Interviewer: The target is the phage tail assembly chaperone protein, TAC, from Bacillota.

Its sequence is: MKGKELKQVGIKIKLDKERHLLFDLNSFCELEDRFGSIQKAFEELQKGSVKGIRTLLWAGLIHEDEGLTEKEVGKMITLEKLNEVVDIISKAISDAMPNPNGDEENKEKN

The starting minibinder is: NPHLRAMVKYADLVKRNAKSPEIKRVAEETIEAAKAQSSVEEMDELIAELFKLVNSENDLRLSNLLFQLWPSFRQYAKEVAAANQ

Co-folded model of the target and the binder:
Amino acid sequence: MKGKELKQVGIKIKLDKERHLLFDLNSFCELEDRFGSIQKAFEELQKGSVKGIRTLLWAGLIHEDEGLTEKEVGKMITLEKLNEVVDIISKAISDAMPNPNGDEENKEKN
Amino acid sequence: NPHLRAMVKYADLVKRNAKSPEIKRVAEETIEAAKAQSSVEEMDELIAELFKLVNSENDLRLSNLLFQLWPSFRQYAKEVAAANQ
Repeated sequence: MKGKELKQVGIKIKLDKERHLLFDLNSFCELEDRFGSIQKAFEELQKGSVKGIRTLLWAGLIHEDEGLTEKEVGKMITLEKLNEVVDIISKAISDAMPNPNGDEENKEKN
Repeated sequence: NPHLRAMVKYADLVKRNAKSPEIKRVAEETIEAAKAQSSVEEMDELIAELFKLVNSENDLRLSNLLFQLWPSFRQYAKEVAAANQ
């Protein structure tokens, strides 16, 4: 009856409740639909686009809440918290993509 | 600074993997700015340009590299801001 261990389902993020941010293939498909390409979505995130940030956050949440709308997501964040949300989104996207060289850097002792 | 080293690493990977001479040039400028510890503003402009240029190519690999580079820059910028206070 106790949850011995949760599956790894993304990065914890505190919004209206504790949720998990995870970008899977469906997330990237939705981003492609909204922006024309996932690269355009990433550019909007880098630029600090409020609409882009909301859509990216939404795309990362639908894996555990498929009925969630972008407008509902917009109610969960304030402009004051946007930079924090951007940081969390960027980490979740980075975790979802193969890191071409990140895992090997530990051996360097600068 | 480990964040600057990460920036240099990933900007170099962008340079090596890009086909566009423009992306290669901006990536090299980003490397030089990071090594010279140019202003945060200057590095931000270079990285923003990289995002714009990479958007014009549909190459997921380049996008992935930018998403390793950019968070490292954000952390460095936070440290610089804190140090200036």

Designer: Every structure here is a computed model of binder and target, so the binding outcomes are predictions rather than measurements.

Interviewer: R74, on binder helix 4, forms a salt bridge with the target's D87, rests against V86 and hydrogen-bonds to the backbone of N83. Imagine a mutant differing only by R74S. How would its affinity compare?

Designer: Its predicted affinity is much lower. No reliable bound arrangement emerges, but serine is short and uncharged, so it presumably gives up both the salt bridge and the packing.

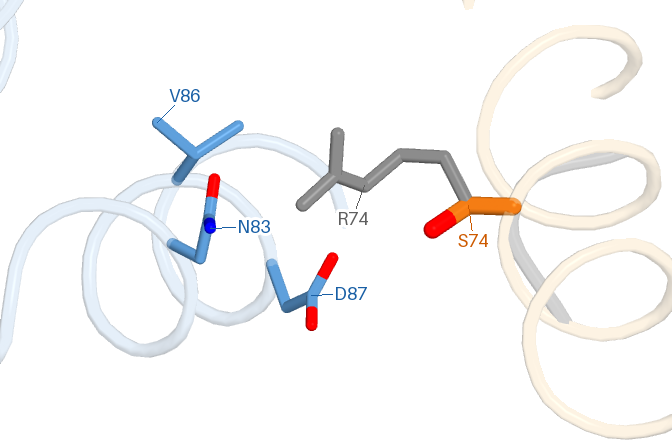
R74S laid onto the starting pose, with the old side chain gray, the new one orange and target residues N83, V86 and D87 blue. Here and below, any dashes link polar atoms that lie close in one sampled model; the text counts only contacts that most of the models share.

Interviewer: F67, on the same helix, nestles among the target's F42, L45, S90 and I93. Can F67D be regarded as beneficial?

Designer: No, it is predicted to be highly detrimental, and the binder cannot be placed with confidence. Burying a small, charged carboxylate in that largely hydrophobic patch would probably be costly.

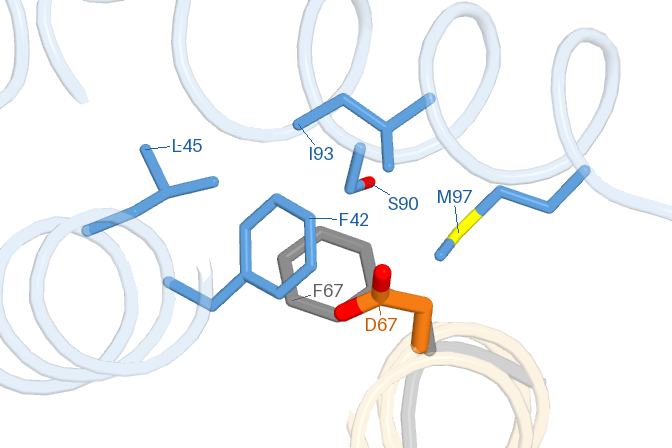
F67D laid onto the starting pose, with target residues F42, L45, S90, I93 and M97.

Interviewer: F67M/R74Y replaces both that ring and the arginine paired with target D87. Does it make the binder less effective?

Designer: Yes, modelled binding is weaker, with no dependable pose to inspect. Methionine may fill the patch less well and tyrosine lacks the positive charge, but this mutant cannot separate their effects.

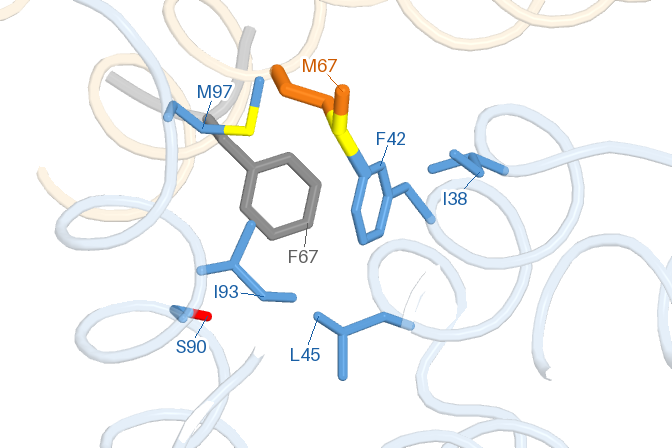
F67M with target residues I38, F42, L45, S90, I93 and M97.

Interviewer: Suppose the only change is R74L, replacing the arginine that meets target N83, V86 and D87. Where would affinity stand?

Designer: It is predicted to be lower than the start's, though the drop is smaller than with serine. The placement is uncertain. Leucine might keep some contact with V86, but it cannot form a salt bridge with D87.

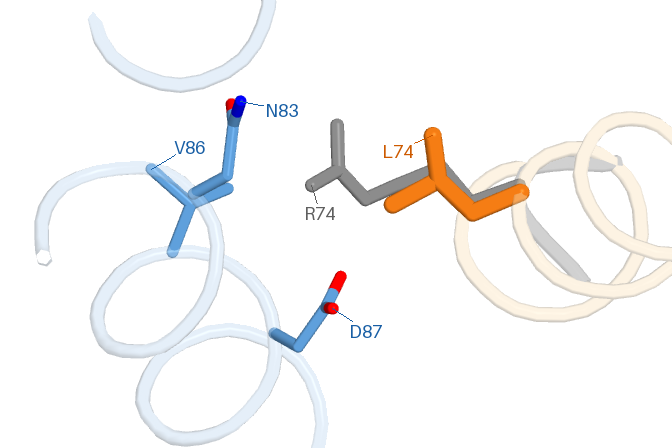
R74L laid onto the starting pose, beside target residues N83, V86 and D87.

Interviewer: N55, on binder helix 3, touches the target's Q39 and hydrogen-bonds to E43 and the backbone of K40. Does N55D help engagement?

Designer: No, it is predicted to hurt, so the starting design remains the current lead. Without a trustworthy pose I can only infer the cause: aspartate brings a negative charge near E43 and removes the amide that donates hydrogen bonds.

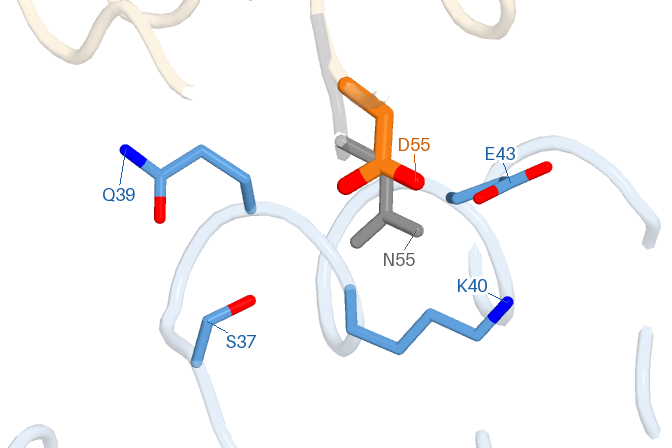
N55D with target residues S37, Q39, K40 and E43.

Interviewer: On binder helix 4, Q68 hydrogen-bonds to target S94, and K78 forms a salt bridge with target D87. Does Q68R/K78F weaken binding?

Designer: No, predicted binding is far stronger, and this becomes the current lead. R68 keeps the S94 bond and adds a salt bridge with target D103, while F78 makes no lasting contact. The binder shifts, bringing its L13 against target D103, its N17 to the backbone of target N101 and its R61 against target P98. Binder N55 loses its bond to target E43, and binder W70 leaves target S90. Arginine reaching the acidic loop is a plausible explanation, but neither change is tested alone.

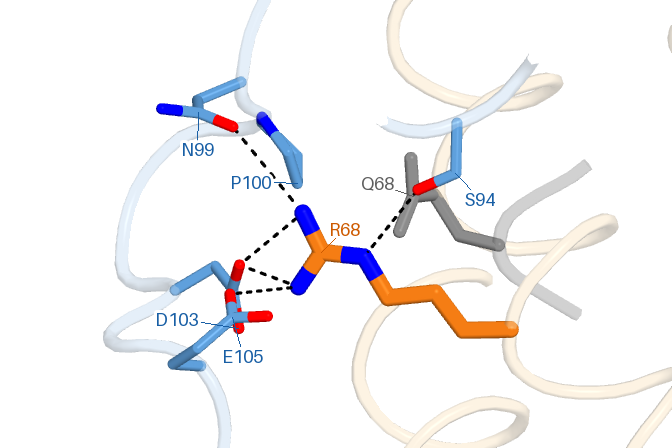
Q68R with target residues S94, N99, P100, D103 and E105.

Interviewer: P71, within binder helix 4, only grazes target D87 and S90. Picture the current lead with P71V. How does affinity compare?

Designer: It is predicted to be much higher, and P71V is carried forward. Valine itself just brushes target S90 and S94, so direct contact explains little. Proline lacks the backbone hydrogen a helix needs, and replacing it probably steadies the main binding helix. The pose moves again: binder F51 gains packing against target F42 and E43, and binder N55 recovers its E43 bond. The binder's L13, N17 and L60 lose contacts with target D103, N101 and M97, respectively.

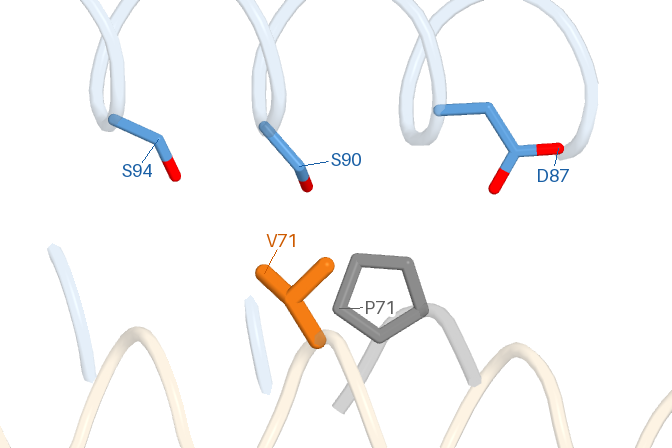
P71V with target residues D87, S90 and S94.

Interviewer: L65, also on helix 4, lies against target P100. Would you count L65Y as beneficial?

Designer: Yes, computed binding improves, and the change joins the current lead. Tyrosine stays against P100 and reaches target D103, both touching it and hydrogen-bonding to it. Aromatic rings stack well on proline, and the hydroxyl likely suits the acidic neighbor. Elsewhere, binder S63 gains a hydrogen bond to target Q39, while binder R74 loses its bond to target N83.

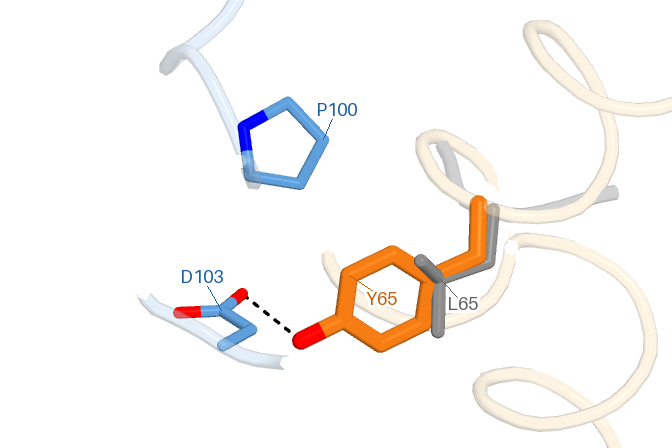
L65Y with target residues P100 and D103.

Interviewer: Binder N55 now hydrogen-bonds just to target E43. Does N55H render the binder less effective?

Designer: No, it is predicted to be about equally effective, so the current lead keeps asparagine. Histidine preserves the E43 bond and adds packing against target Q39 and K40. Unlike aspartate, it can donate a hydrogen bond and carries no negative charge, which may be what matters here.

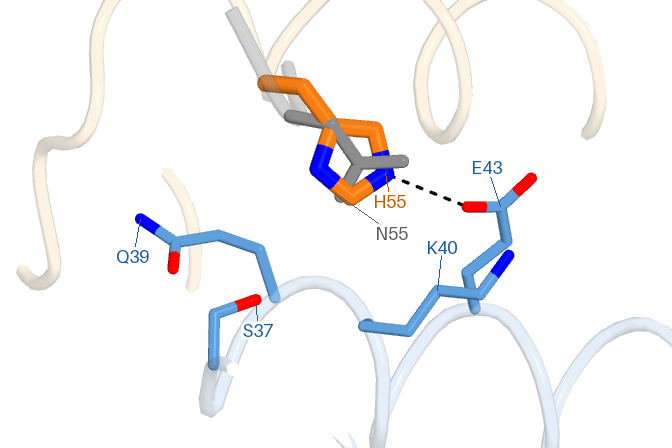
N55H with target residues S37, Q39, K40 and E43.

Interviewer: R16, on binder helix 1, makes glancing contact with target D103 and E104. What happens to affinity with R16H alone?

Designer: Predicted affinity is roughly unchanged, and the change is not kept. Histidine has no consistent target contact, and binder Y65 loses its packing against D103. The arginine seems too peripheral for its charge to contribute much.

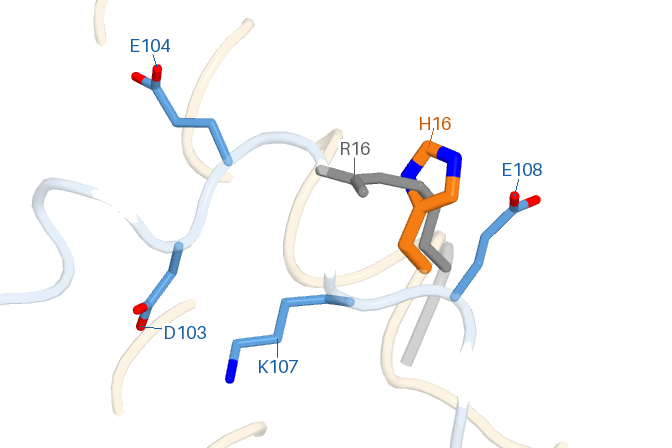
R16H with target residues D103, E104, K107 and E108.

Interviewer: Binder F67 now sits among target F42, L45, S90, I93 and M97. Is F67R good for engagement?

Designer: No, the prediction is a severe loss, with no convincing bound pose. Arginine has plenty of bulk, but its charged tip is probably a poor match for these mostly nonpolar neighbors.

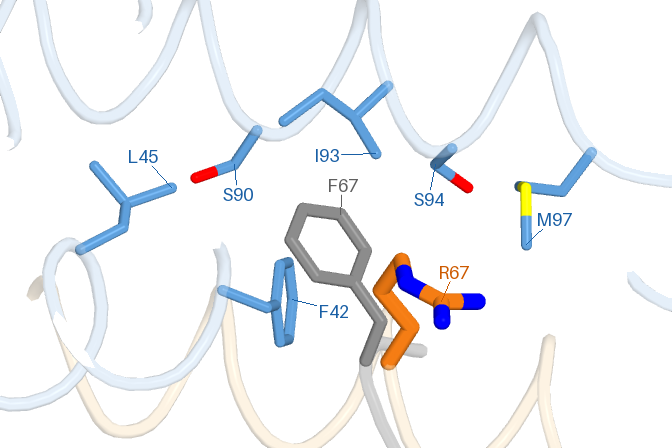
F67R with target residues F42, L45, S90, I93, S94 and M97.

Interviewer: N64, on binder helix 4, touches target M97 and hydrogen-bonds to the backbone of P98. Does N64M impair binding?

Designer: Yes, modelled binding is weaker. Methionine touches both residues but cannot make the backbone bond. Binder Y65 also loses its hold on target D103, and binder S63 its bond to target Q39, although binder L13 gains contact with target P100. The asparagine's bond may help position the target loop for neighboring side chains.

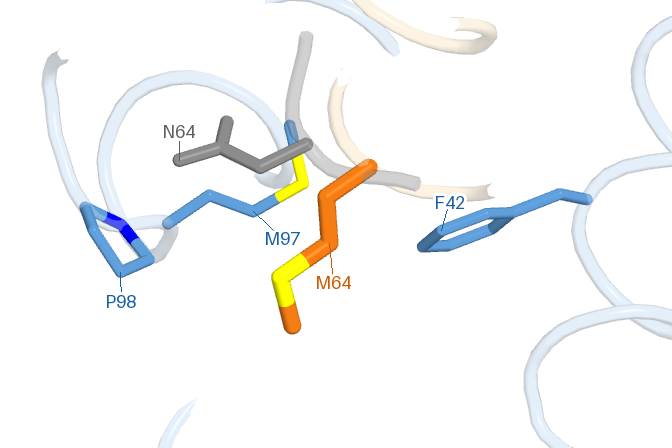
N64M with target residues F42, M97 and P98.

Interviewer: N58, in a binder loop, skims target Q39, while W70 on helix 4 leans on target L45, Q46 and V86. How would an N58S/W70F mutant compare?

Designer: Its expected affinity is comparable, and the current lead stands. S58 still only skims Q39. F70 retains L45 and Q46 but loses V86, and binder R74 regains its bond to the backbone of target N83. A smaller aromatic ring appears adequate, at least in this pairing.

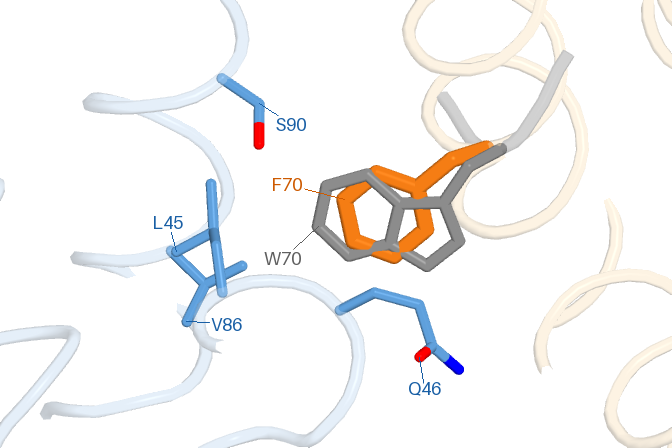
W70F with target residues L45, Q46, V86 and S90.

Interviewer: F67K replaces the ring lodged among target F42, L45, S90, I93 and M97. Is there any benefit?

Designer: No, it is predicted to be very damaging, and the complex has no well-defined arrangement. Aspartate, arginine and lysine all fare badly here, suggesting that this patch rejects charge of either sign.

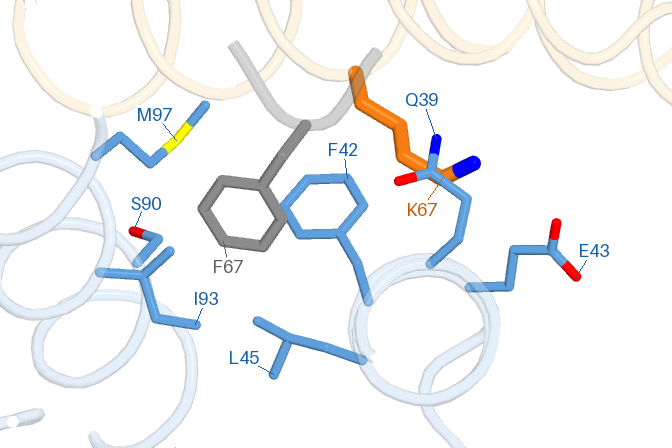
F67K with target residues including F42, L45, S90, I93 and M97.

Interviewer: Y10, on binder helix 1, rests on target P100. Is the binder less effective with Y10L?

Designer: No, it is about as effective in the prediction, and tyrosine stays. Leucine hardly reaches P100, so this contact seems dispensable, perhaps because binder Y65 also covers that proline.

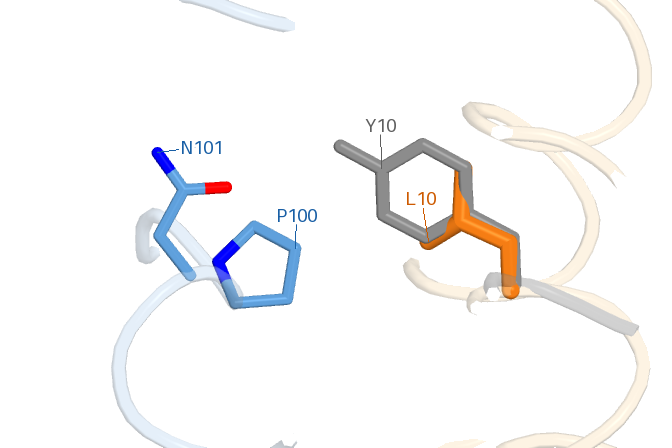
Y10L with target residues P100 and N101.

Interviewer: V54, on binder helix 3, has only faint contact with target Q39. Imagine V54Y as the sole change. Would affinity differ?

Designer: Computed affinity is much the same, so valine remains. Tyrosine lies against Q39 and hydrogen-bonds to its backbone, but binder S63 loses its own bond to that residue. The gain and loss may cancel.

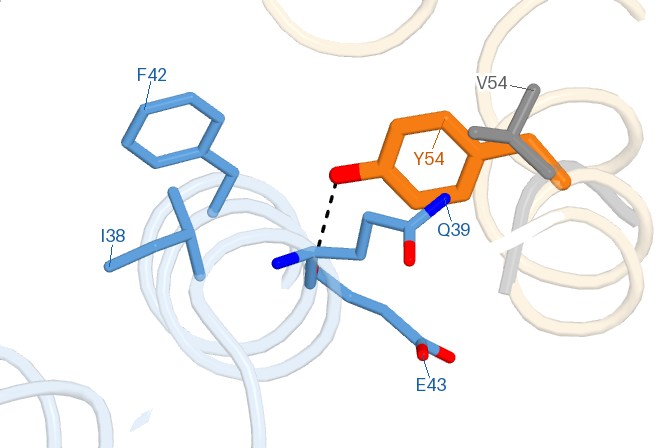
V54Y with target residues I38, Q39, F42 and E43.

Interviewer: In the current lead, R74 touches target V86 and forms a salt bridge with D87. Is R74Y beneficial on its own?

Designer: No, predicted binding falls sharply. Tyrosine keeps the V86 contact and hydrogen-bonds to target N83, but the salt bridge is gone. Binder N55 and V71 gain contacts with target Q39 and S90, while binder L60, S63 and Y65 lose contacts with target I38, Q39 and D103, respectively. Serine, leucine and tyrosine all lack arginine's charge, which is the likeliest common cause.

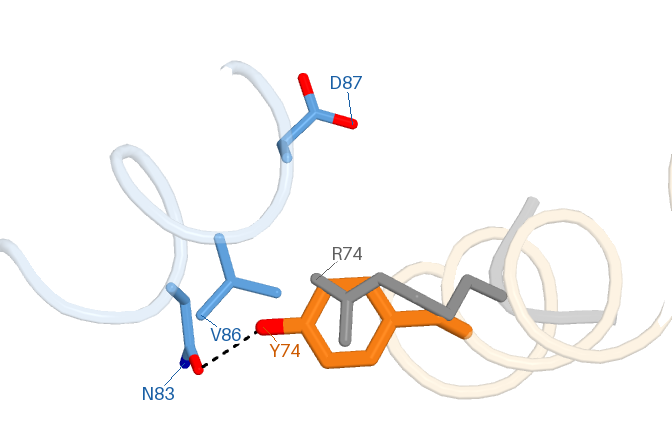
R74Y with target residues N83, V86 and D87.

Interviewer: D59, in the binder loop before helix 4, scarcely meets target Q39. Does D59F reduce binding?

Designer: Yes, it is predicted to bind less well. Phenylalanine's contact with Q39 is just as slight, so the contacts don't explain the loss. Aspartate often stabilizes the start of a helix, and it might do so here.

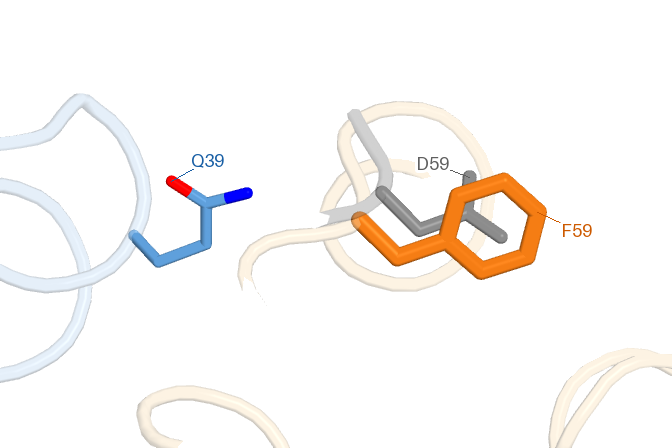
D59F with target residue Q39.

Interviewer: Which design comes out best overall?

Designer: The one carrying L65Y/Q68R/P71V/K78F, which has a confidently modelled interface and is predicted to bind far better than the start.

Its sequence is: NPHLRAMVKYADLVKRNAKSPEIKRVAEETIEAAKAQSSVEEMDELIAELFKLVNSENDLRLSNYLFRLWVSFRQYAFEVAAANQ

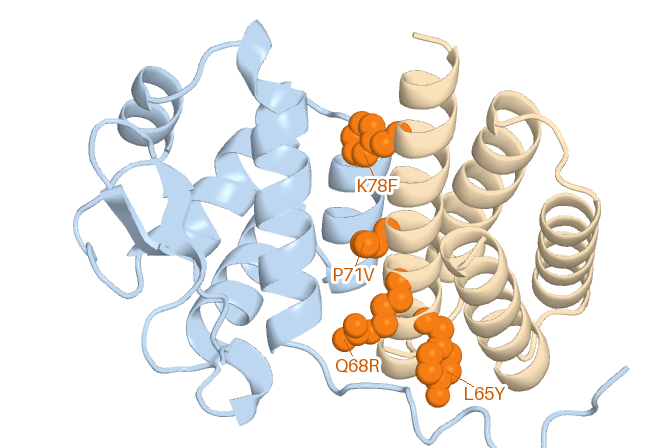
The whole final complex, with the target pale blue, the binder pale orange and the side chains that differ from the start as orange spheres.

Interviewer: What does this target want from a binder?

Designer: The predictions favor an interface carried by binder helix 4, with valine rather than proline at 71. Against the target's helices, they favor phenylalanine at 67 for the hydrophobic patch around F42, L45 and I93, an aromatic ring at 70, and arginine at 74 to pair with D87.

Along the target's loop, they favor asparagine at binder position 64 to bond with the P98 backbone, and tyrosine at 65 to span P100 and D103. Arginine at 68 ends up bonding to the backbone of target S94, M97 and P98, though its predicted benefit is seen only together with K78F. On helix 3, a hydrogen-bond donor at 55 suits target E43.

They argue against charge at binder position 67, an uncharged residue at 74, aspartate at 55, methionine at 64 and phenylalanine at 59. The changes at 10, 16 and 54 make little predicted difference, so gaining or losing a contact at the rim seems to matter less than matching the chemistry at the center.